# Mutating a helical minibinder against ribosomal protein bL9c

The starting design is a 92-residue minibinder that lays its second and third helices along a helix of its target, the large ribosomal subunit protein bL9c from Batrachospermaceae.

Target sequence: MTKKYIELILNEKIEHLGKDGDKIRVSMGYARNYLLPENKASRITSVTLKQIKASQEKHFLLKQEEQIKALELKAILETIYKFTIKKVFNKTGQIFGSVSEKDICKSILDNTGKNIHKNQVILPIIKNIGNYLFKVNLCEDIIAHLEVQVLPEK

Starting design: DDDDEEDERIPNKFVRKMKRKKKRIIRLLSRGGSGAASAAQSLFSSLASLALYYNKNYHNAKSYKYFIYQFIKIMSNLNKAIRRVRRRRRRQ

Folding the sequences together gives this model.
Amino acid sequence: MTKKYIELILNEKIEHLGKDGDKIRVSMGYARNYLLPENKASRITSVTLKQIKASQEKHFLLKQEEQIKALELKAILETIYKFTIKKVFNKTGQIFGSVSEKDICKSILDNTGKNIHKNQVILPIIKNIGNYLFKVNLCEDIIAHLEVQVLPEK
Amino acid sequence: DDDDEEDERIPNKFVRKMKRKKKRIIRLLSRGGSGAASAAQSLFSSLASLALYYNKNYHNAKSYKYFIYQFIKIMSNLNKAIRRVRRRRRRQ
Repeated sequence: MTKKYIELILNEKIEHLGKDGDKIRVSMGYARNYLLPENKASRITSVTLKQIKASQEKHFLLKQEEQIKALELKAILETIYKFTIKKVFNKTGQIFGSVSEKDICKSILDNTGKNIHKNQVILPIIKNIGNYLFKVNLCEDIIAHLEVQVLPEK
Repeated sequence: DDDDEEDERIPNKFVRKMKRKKKRIIRLLSRGGSGAASAAQSLFSSLASLALYYNKNYHNAKSYKYFIYQFIKIMSNLNKAIRRVRRRRRRQ
């Protein structure tokens, strides 16, 4: 009897072996008794390799599409740069309520036609009129640096 | 003669279009005035549409990665130009 090893493709992250899609080399017994029956790994065939490469290419292309759209929006936002919000204020000089991320998203939608989720907006606490710097996280490593001007509404 | 290949020529045409649109955007922003931001938005969308078109239709081309790199480079240069225009306005 000779020791036998087999190369497999992981279907999920397994500690000490690798990540989803990694090629691994394991004993035949470990493969036959654990990884294959539980569908934690798949045999390497020309079909399997082609399917993995196609999936990786599709994921890469979708990621590039997302980045292109984020770069467009960054340029549009930073060209406008200053977003004006009008709020009712009280006699003490404080805004009735506060400026929220939702207010920013509405202003961006009104000026650009693009929807931004409030979780993407990084805004300081704003309770008075004035100018404040804020950021919008558009994509991994793509951040728009903007200014909000809060003005009184009669 | 690698520069004369059909795949090579297609990305050069798209890159030239992007560079022309970049120059127009910089001119519009530098002159300012009513509607300059809106006109620049249209050109930014045109740039993105060009890149998205290439991404959909030419992702298998040998030159695909070169084109995406050129798009990112052009957008980086635009961002620097936008920041320069903004700094000049603050000094005034």

From binder helix 2, Gln41 and Phe44 meet the target around Ile76, Ser45 hydrogen-bonds to target Glu72, and Ala51 and Leu52 rest on target Ile68. Binder helix 3 follows the target from Phe60 to Tyr81, while Leu29 of helix 1 reaches target Thr79.

Every structure and outcome here is computed by a structure prediction model, and no binding has been measured. Each variant is made from the best design so far, the incumbent, and compared with it.

## F71L

What happens when leucine replaces Phe71 in binder helix 3?

Result: F71L is predicted to impair binding severely, and the starting design stays. The phenylalanine ring lies against target Ile68, whereas the variant cannot be placed reliably. Leucine is also hydrophobic, so the ring's reach or broad face probably matters.

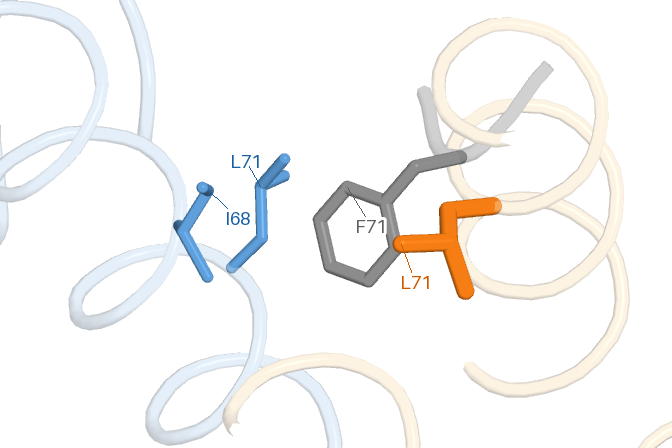
F71L overlaid on the earlier pose, with the old side chain gray, the new one orange, and target Ile68 and Leu71 blue. Throughout, dashed lines are the polar contacts of just the one model drawn; only those that persist from model to model count as bonds in the text.

## L52T

How does threonine fare in place of Leu52 in binder helix 2?

Result: L52T is predicted to be strongly deleterious and is dropped. Leu52 nestles among target Glu65, Ile68 and Lys69, and the variant has no dependable pose. Short, polar threonine is probably a poor cover for the isoleucine and the carbon stems of its charged neighbours.

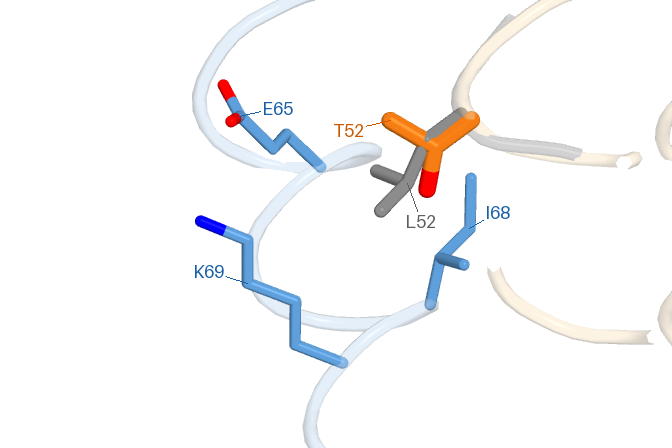
L52T overlaid on the earlier pose, beside target Glu65, Ile68 and Lys69.

## K56R

Does exchanging Lys56 for arginine in binder helix 2 matter?

Result: K56R is predicted to improve binding, and the variant becomes the incumbent. Lysine makes no lasting contact, while arginine forms a salt bridge with target Glu65. Both are positive, but arginine's longer reach and broader charged group may suit this site better.

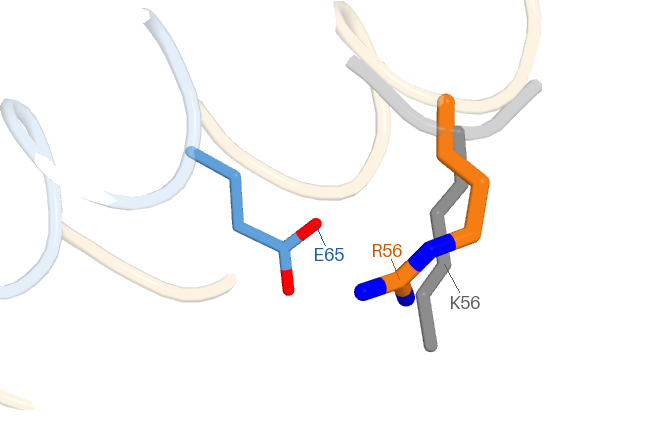
K56R with target Glu65.

## L29R, F44L and R86S

What follows from L29R, F44L and R86S, one in each binder helix?

Result: Together they are predicted to impair binding greatly, and none is kept. In the incumbent, Leu29 grazes target Thr79, Phe44 covers target Ala75 and Ile76, and Arg86 leans on target Tyr81. The variant finds no convincing placement. Three contact sites change at once, so no single mutation can be blamed.

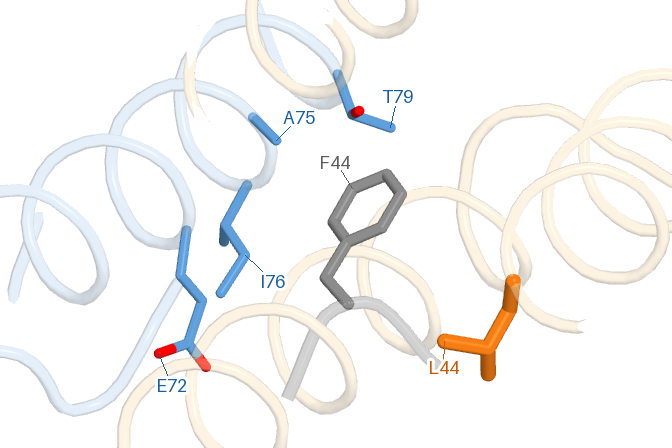
F44L overlaid on the earlier pose, near target Glu72, Ala75, Ile76 and Thr79.

## R83K

What does lysine do in place of Arg83 in binder helix 3?

Result: R83K is predicted to be highly deleterious, so arginine stays. Arg83 has no steady partner on the target in this incumbent, and lysine preserves its charge, yet the variant's pose becomes uncertain. The contacts do not explain this.

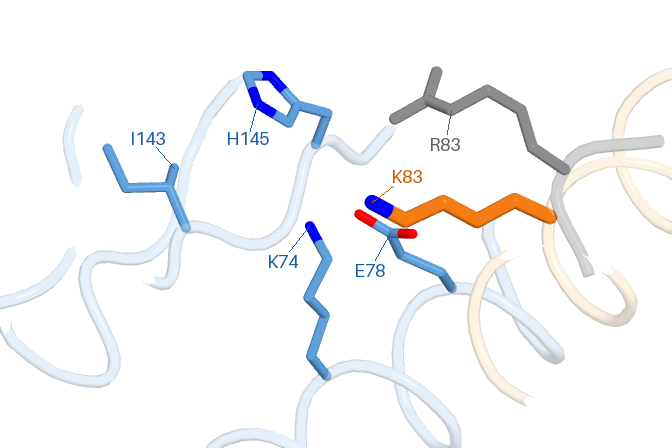
R83K overlaid on the earlier pose, near target Lys74, Glu78, Ile143 and His145.

## F44H

How does histidine compare with Phe44 in binder helix 2?

Result: F44H is predicted to impair binding sharply and is discarded. Phe44 sits on target Ala75 and Ile76, and with histidine no reliable pose emerges. These nonpolar side chains offer no hydrogen bonds to histidine's ring nitrogens, which suggests that the position needs hydrophobic character.

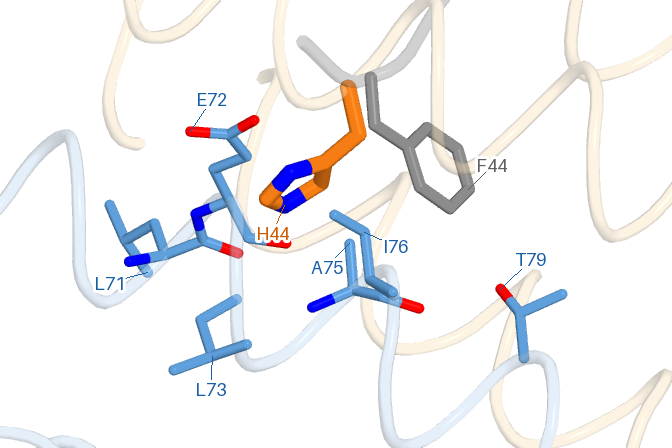
F44H overlaid on the earlier pose, with target residues including Glu72, Ala75, Ile76 and Thr79.

## R56L, K65Y and I72V

What comes of combining R56L in binder helix 2 with K65Y and I72V in helix 3?

Result: The combination is predicted to be strongly deleterious, and the incumbent stands. Leucine cannot make Arg56's salt bridge to target Glu65. Binder Lys65 has no stable contact to lose, and Ile72 only brushes target Gln64, Gln67 and Leu71. The variant lacks a trustworthy pose, and the three effects cannot be separated.

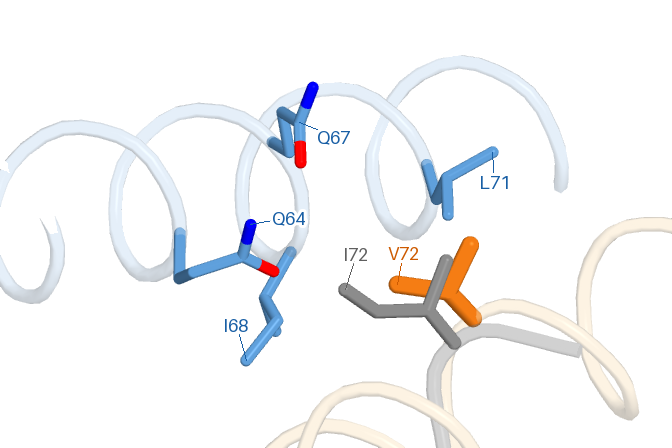
I72V with target Gln64, Gln67, Ile68 and Leu71.

## V85A

What is the effect of alanine in place of Val85 in binder helix 3?

Result: V85A is predicted to impair binding greatly and is left behind. Neither side chain holds a target contact, but the interface shifts. Binder Phe44 loses target Ile76, and binder Ile82 loses target Ala75 and Glu78, although Arg86 gains a hydrogen bond to the backbone of target Thr79. Valine may act indirectly, helping to position the helices.

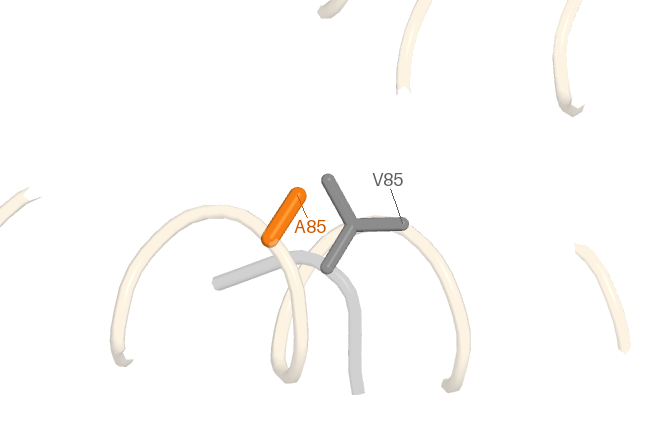
V85A with the old binder overlaid on the new pose and no target residue near enough to draw.

## R86D

How does the design respond when Arg86 in binder helix 3 becomes aspartate?

Result: R86D is predicted to be severely deleterious, and arginine is retained. Arg86 lies against target Tyr81, while the variant has no credible placement. Aspartate is probably too short to cover that ring, and its negative charge may be unwelcome near target Glu78.

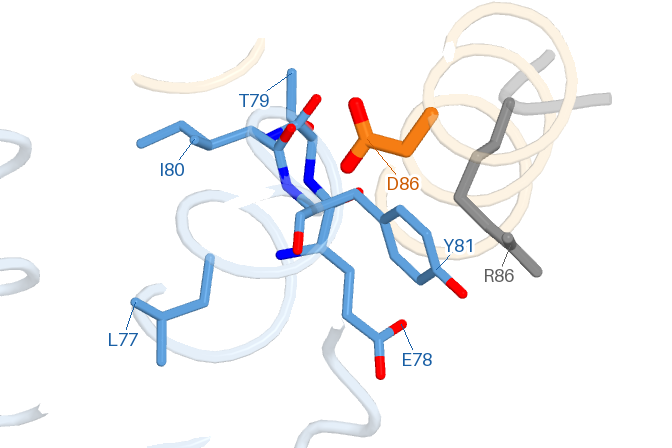
R86D overlaid on the earlier pose, beside target Leu77 through Tyr81.

## N55Q, I72T and S76P

What do N55Q in binder helix 2 and I72T and S76P in helix 3 do together?

Result: They are predicted to impair binding heavily, and all are dropped. In the incumbent, Asn55 hydrogen-bonds to the backbone of target Leu61, Ile72 skims the target, and Ser76 has no steady contact. The variant cannot be positioned with confidence. Proline tends to disrupt helices and is a plausible cause, but it is not tested alone.

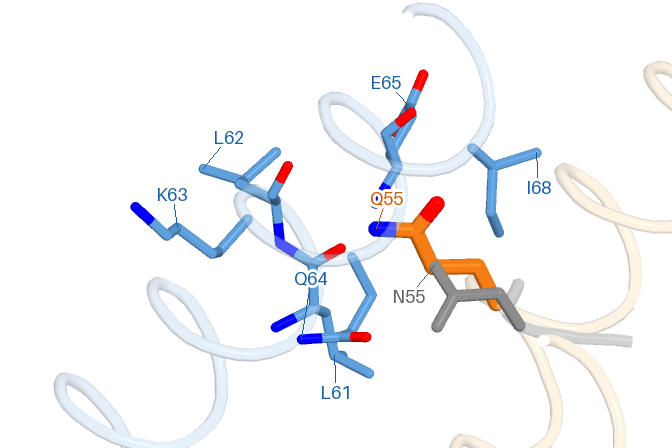
N55Q overlaid on the earlier pose, near target Leu61 through Glu65 and Ile68.

## N55A

What if Asn55 in binder helix 2 becomes alanine?

Result: N55A is predicted to be strongly deleterious, so asparagine remains. Its hydrogen bond to the backbone of target Leu61 gives way to a faint touch. Binder Leu52, His59 and Ile82 lose their packing on target Lys69, Leu61 and Ala75, respectively, while helix 3 gains contacts with target Gln64, Ile68 and Leu71. The smaller side chain may let the binder settle less favorably.

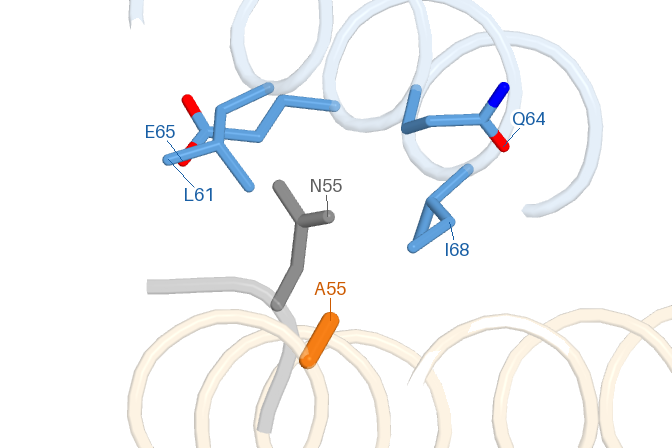
N55A with target Leu61, Gln64, Glu65 and Ile68.

## R56M

How does methionine fare in place of Arg56 in binder helix 2?

Result: R56M is predicted to be neutral, and the incumbent keeps arginine. The salt bridge to target Glu65 disappears and methionine finds no steady partner, but binder Asn55 gains packing on target Ile68, as does Phe71 on target Leu71. These gains may compensate, and the salt bridge itself appears dispensable.

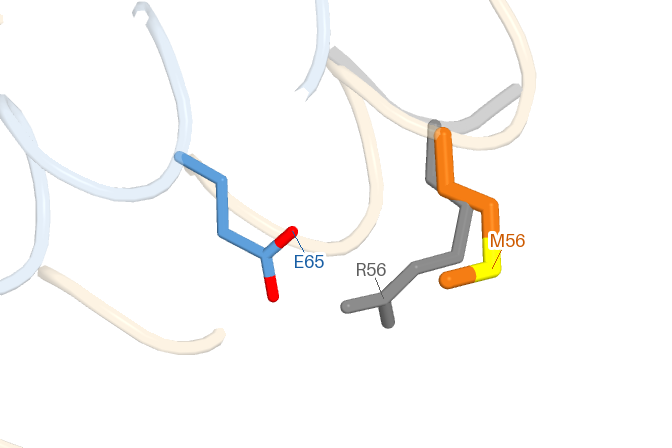
R56M with target Glu65.

## Q41I

What happens when isoleucine replaces Gln41 in binder helix 2?

Result: Q41I is predicted to be beneficial and joins K56R in the incumbent. Glutamine rests on target Ile76, whereas isoleucine engages both Ile76 and Ile80. A branched hydrocarbon probably suits this nonpolar pair better than an amide does. Farther away, binder Asn55 picks up target Ile68, and His59 gains packing and a hydrogen bond with target Glu57.

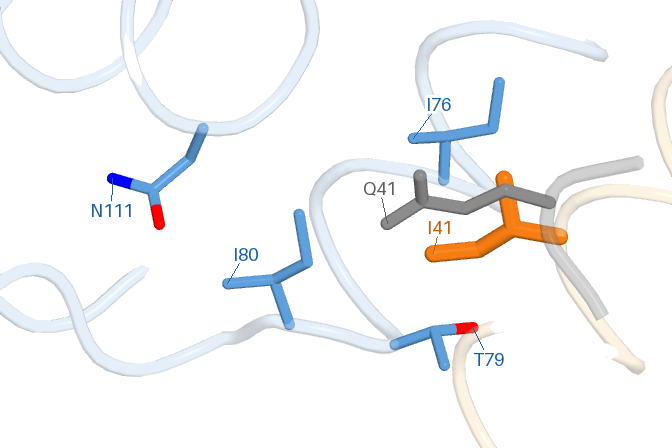
Q41I with target Ile76, Thr79, Ile80 and Asn111.

## A37R, F44I and N79I

What follows from A37R and F44I in binder helix 2 plus N79I in helix 3?

Result: The set is predicted to improve binding, and all three are carried forward. Where Ala37 only grazes target Thr79, arginine lies against target Ile80. Ile44 keeps phenylalanine's contacts with target Ala75 and Ile76 and adds Glu72. Ile79 keeps asparagine's contact with target Lys74 and adds Ala75.

Elsewhere, binder Leu29 settles on target Thr79, and Arg83 forms a salt bridge with target Glu78 while nearing the like-charged Lys74. Binder Asn55 loses its hydrogen bond to target Leu61, and Ile82 leaves target Glu78. Broader nonpolar packing may account for the gain, though no mutation can be credited individually.

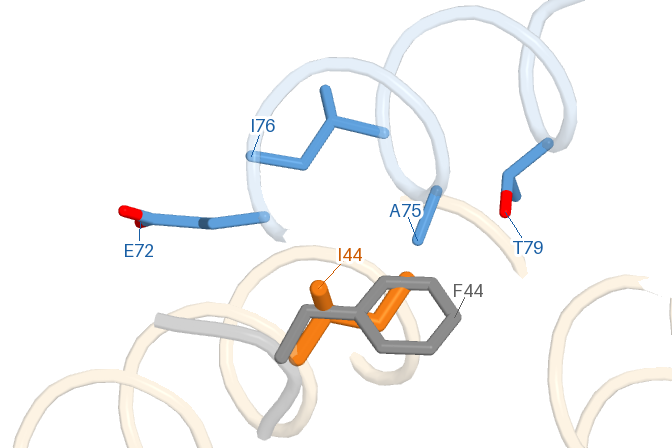
F44I with target Glu72, Ala75, Ile76 and Thr79.

## R83Q

What does glutamine do in place of Arg83 in binder helix 3?

Result: R83Q is predicted to leave binding about the same and is not adopted. The salt bridge to target Glu78 becomes a hydrogen bond, and the positive charge beside target Lys74 is gone. Binder Ile82 regains target Glu78, while Arg90 loses a salt bridge to target Glu147. The gains and losses plausibly cancel.

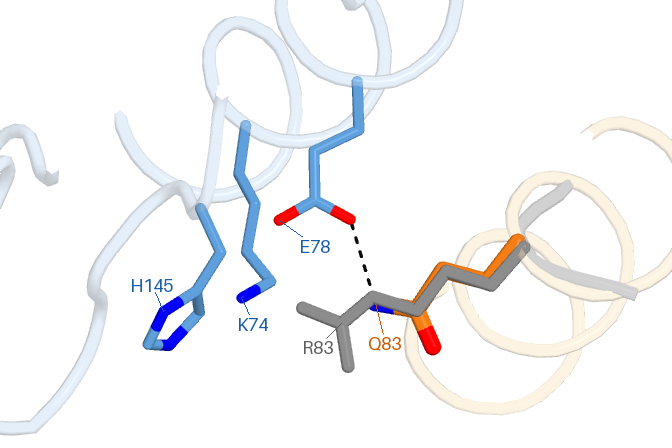
R83Q with target Lys74, Glu78 and His145.

## H59Y

How does tyrosine compare with His59, in the loop between binder helices 2 and 3?

Result: H59Y is predicted to be neutral, so histidine stays. Both residues hydrogen-bond to target Glu57 and lie against Glu57 and Leu61. Either polar aromatic side chain seems able to fill this role.

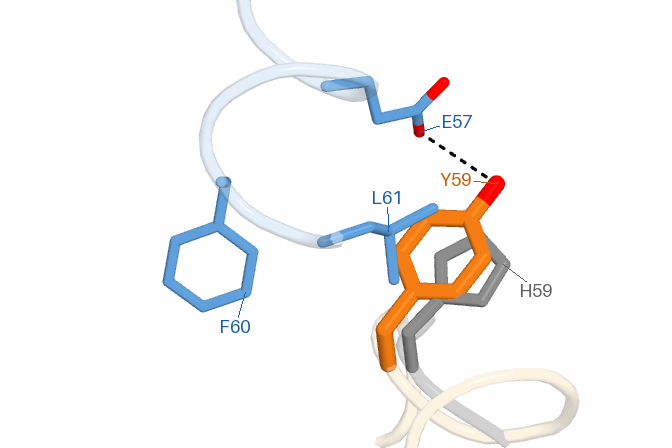
H59Y with target Glu57, Phe60 and Leu61.

## I72M

Does exchanging Ile72 for methionine in binder helix 3 matter?

Result: I72M is predicted to make little difference, and the incumbent is unchanged. Isoleucine only brushes target Gln67 and Leu71, while the longer methionine settles against Leu71. The added contact may be offset by the cost of ordering a flexible side chain.

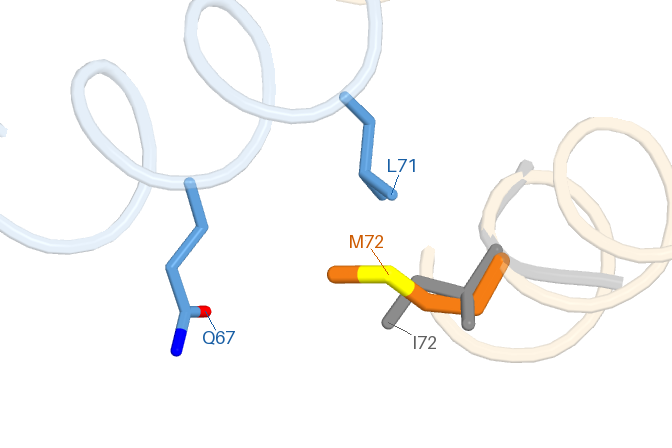
I72M with target Gln67 and Leu71.

## V15I, I44L and S76E

What comes of V15I, I44L and S76E, in binder helices 1, 2 and 3 respectively?

Result: The trio is predicted to be neutral and is not kept. Binder positions 15 and 76 have no steady target contact before or after. Leu44 holds target Ala75 and Ile76 but lacks isoleucine's contact with Glu72. Leucine seems acceptable in this setting, which cautions against blaming F44L alone for the earlier loss with L29R and R86S.

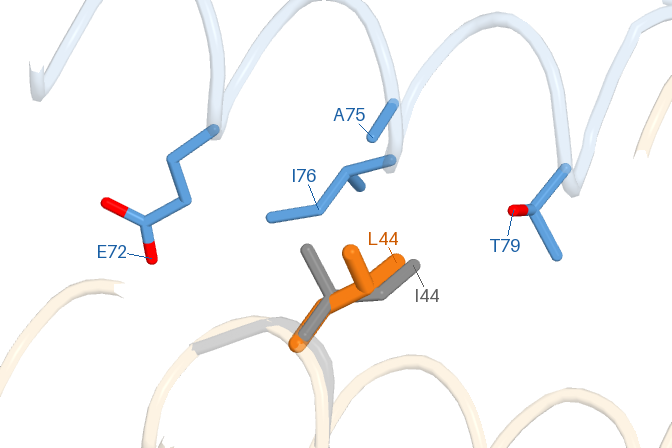
I44L with target Glu72, Ala75, Ile76 and Thr79.

## The final design: A37R, Q41I, F44I, K56R and N79I

The best design overall carries these five mutations and is predicted to bind far better than the start.

Final sequence: DDDDEEDERIPNKFVRKMKRKKKRIIRLLSRGGSGARSAAISLISSLASLALYYNRNYHNAKSYKYFIYQFIKIMSNLIKAIRRVRRRRRRQ

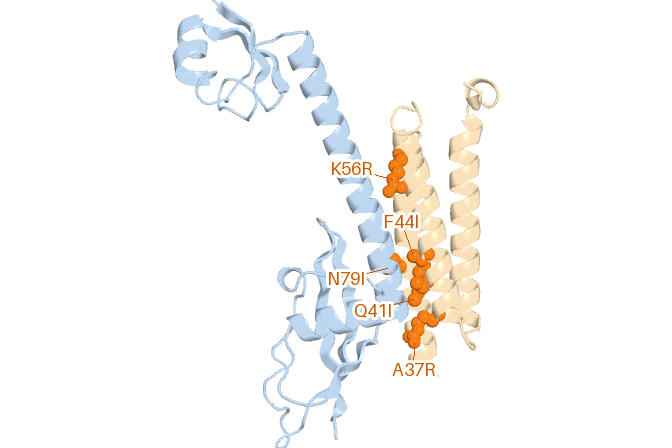
The final complex, with the target pale blue, the binder pale orange, and side chains that differ from the start as orange spheres.

## What this target wants from a binder

The predictions favor hydrophobic coverage along the target helix. Binder Leu52 and the ring of Phe71 cover target Ile68, and isoleucine at binder position 41 spans target Ile76 and Ile80. Binder position 44 appears to need a nonpolar side chain, though not necessarily an aromatic one, over target Ala75 and Ile76. Binder Arg37 and Ile79 extend the packing, but are favored only as a set with Ile44.

Around this strip, the predictions favor binder Arg86 against target Tyr81, histidine or tyrosine at binder position 59 beside target Glu57, and binder Asn55, even though its hydrogen bond does not persist. Salt bridges look negotiable, since methionine matches arginine at binder position 56, as glutamine does at 83.

The modelled outcomes argue against polar replacements like His44 or Thr52 in the binder, smaller ones like Ala55 or Leu71, and aspartate at position 86. They also counsel care away from direct contacts, where the mild-looking R83K and V85A are each predicted to impair binding severely.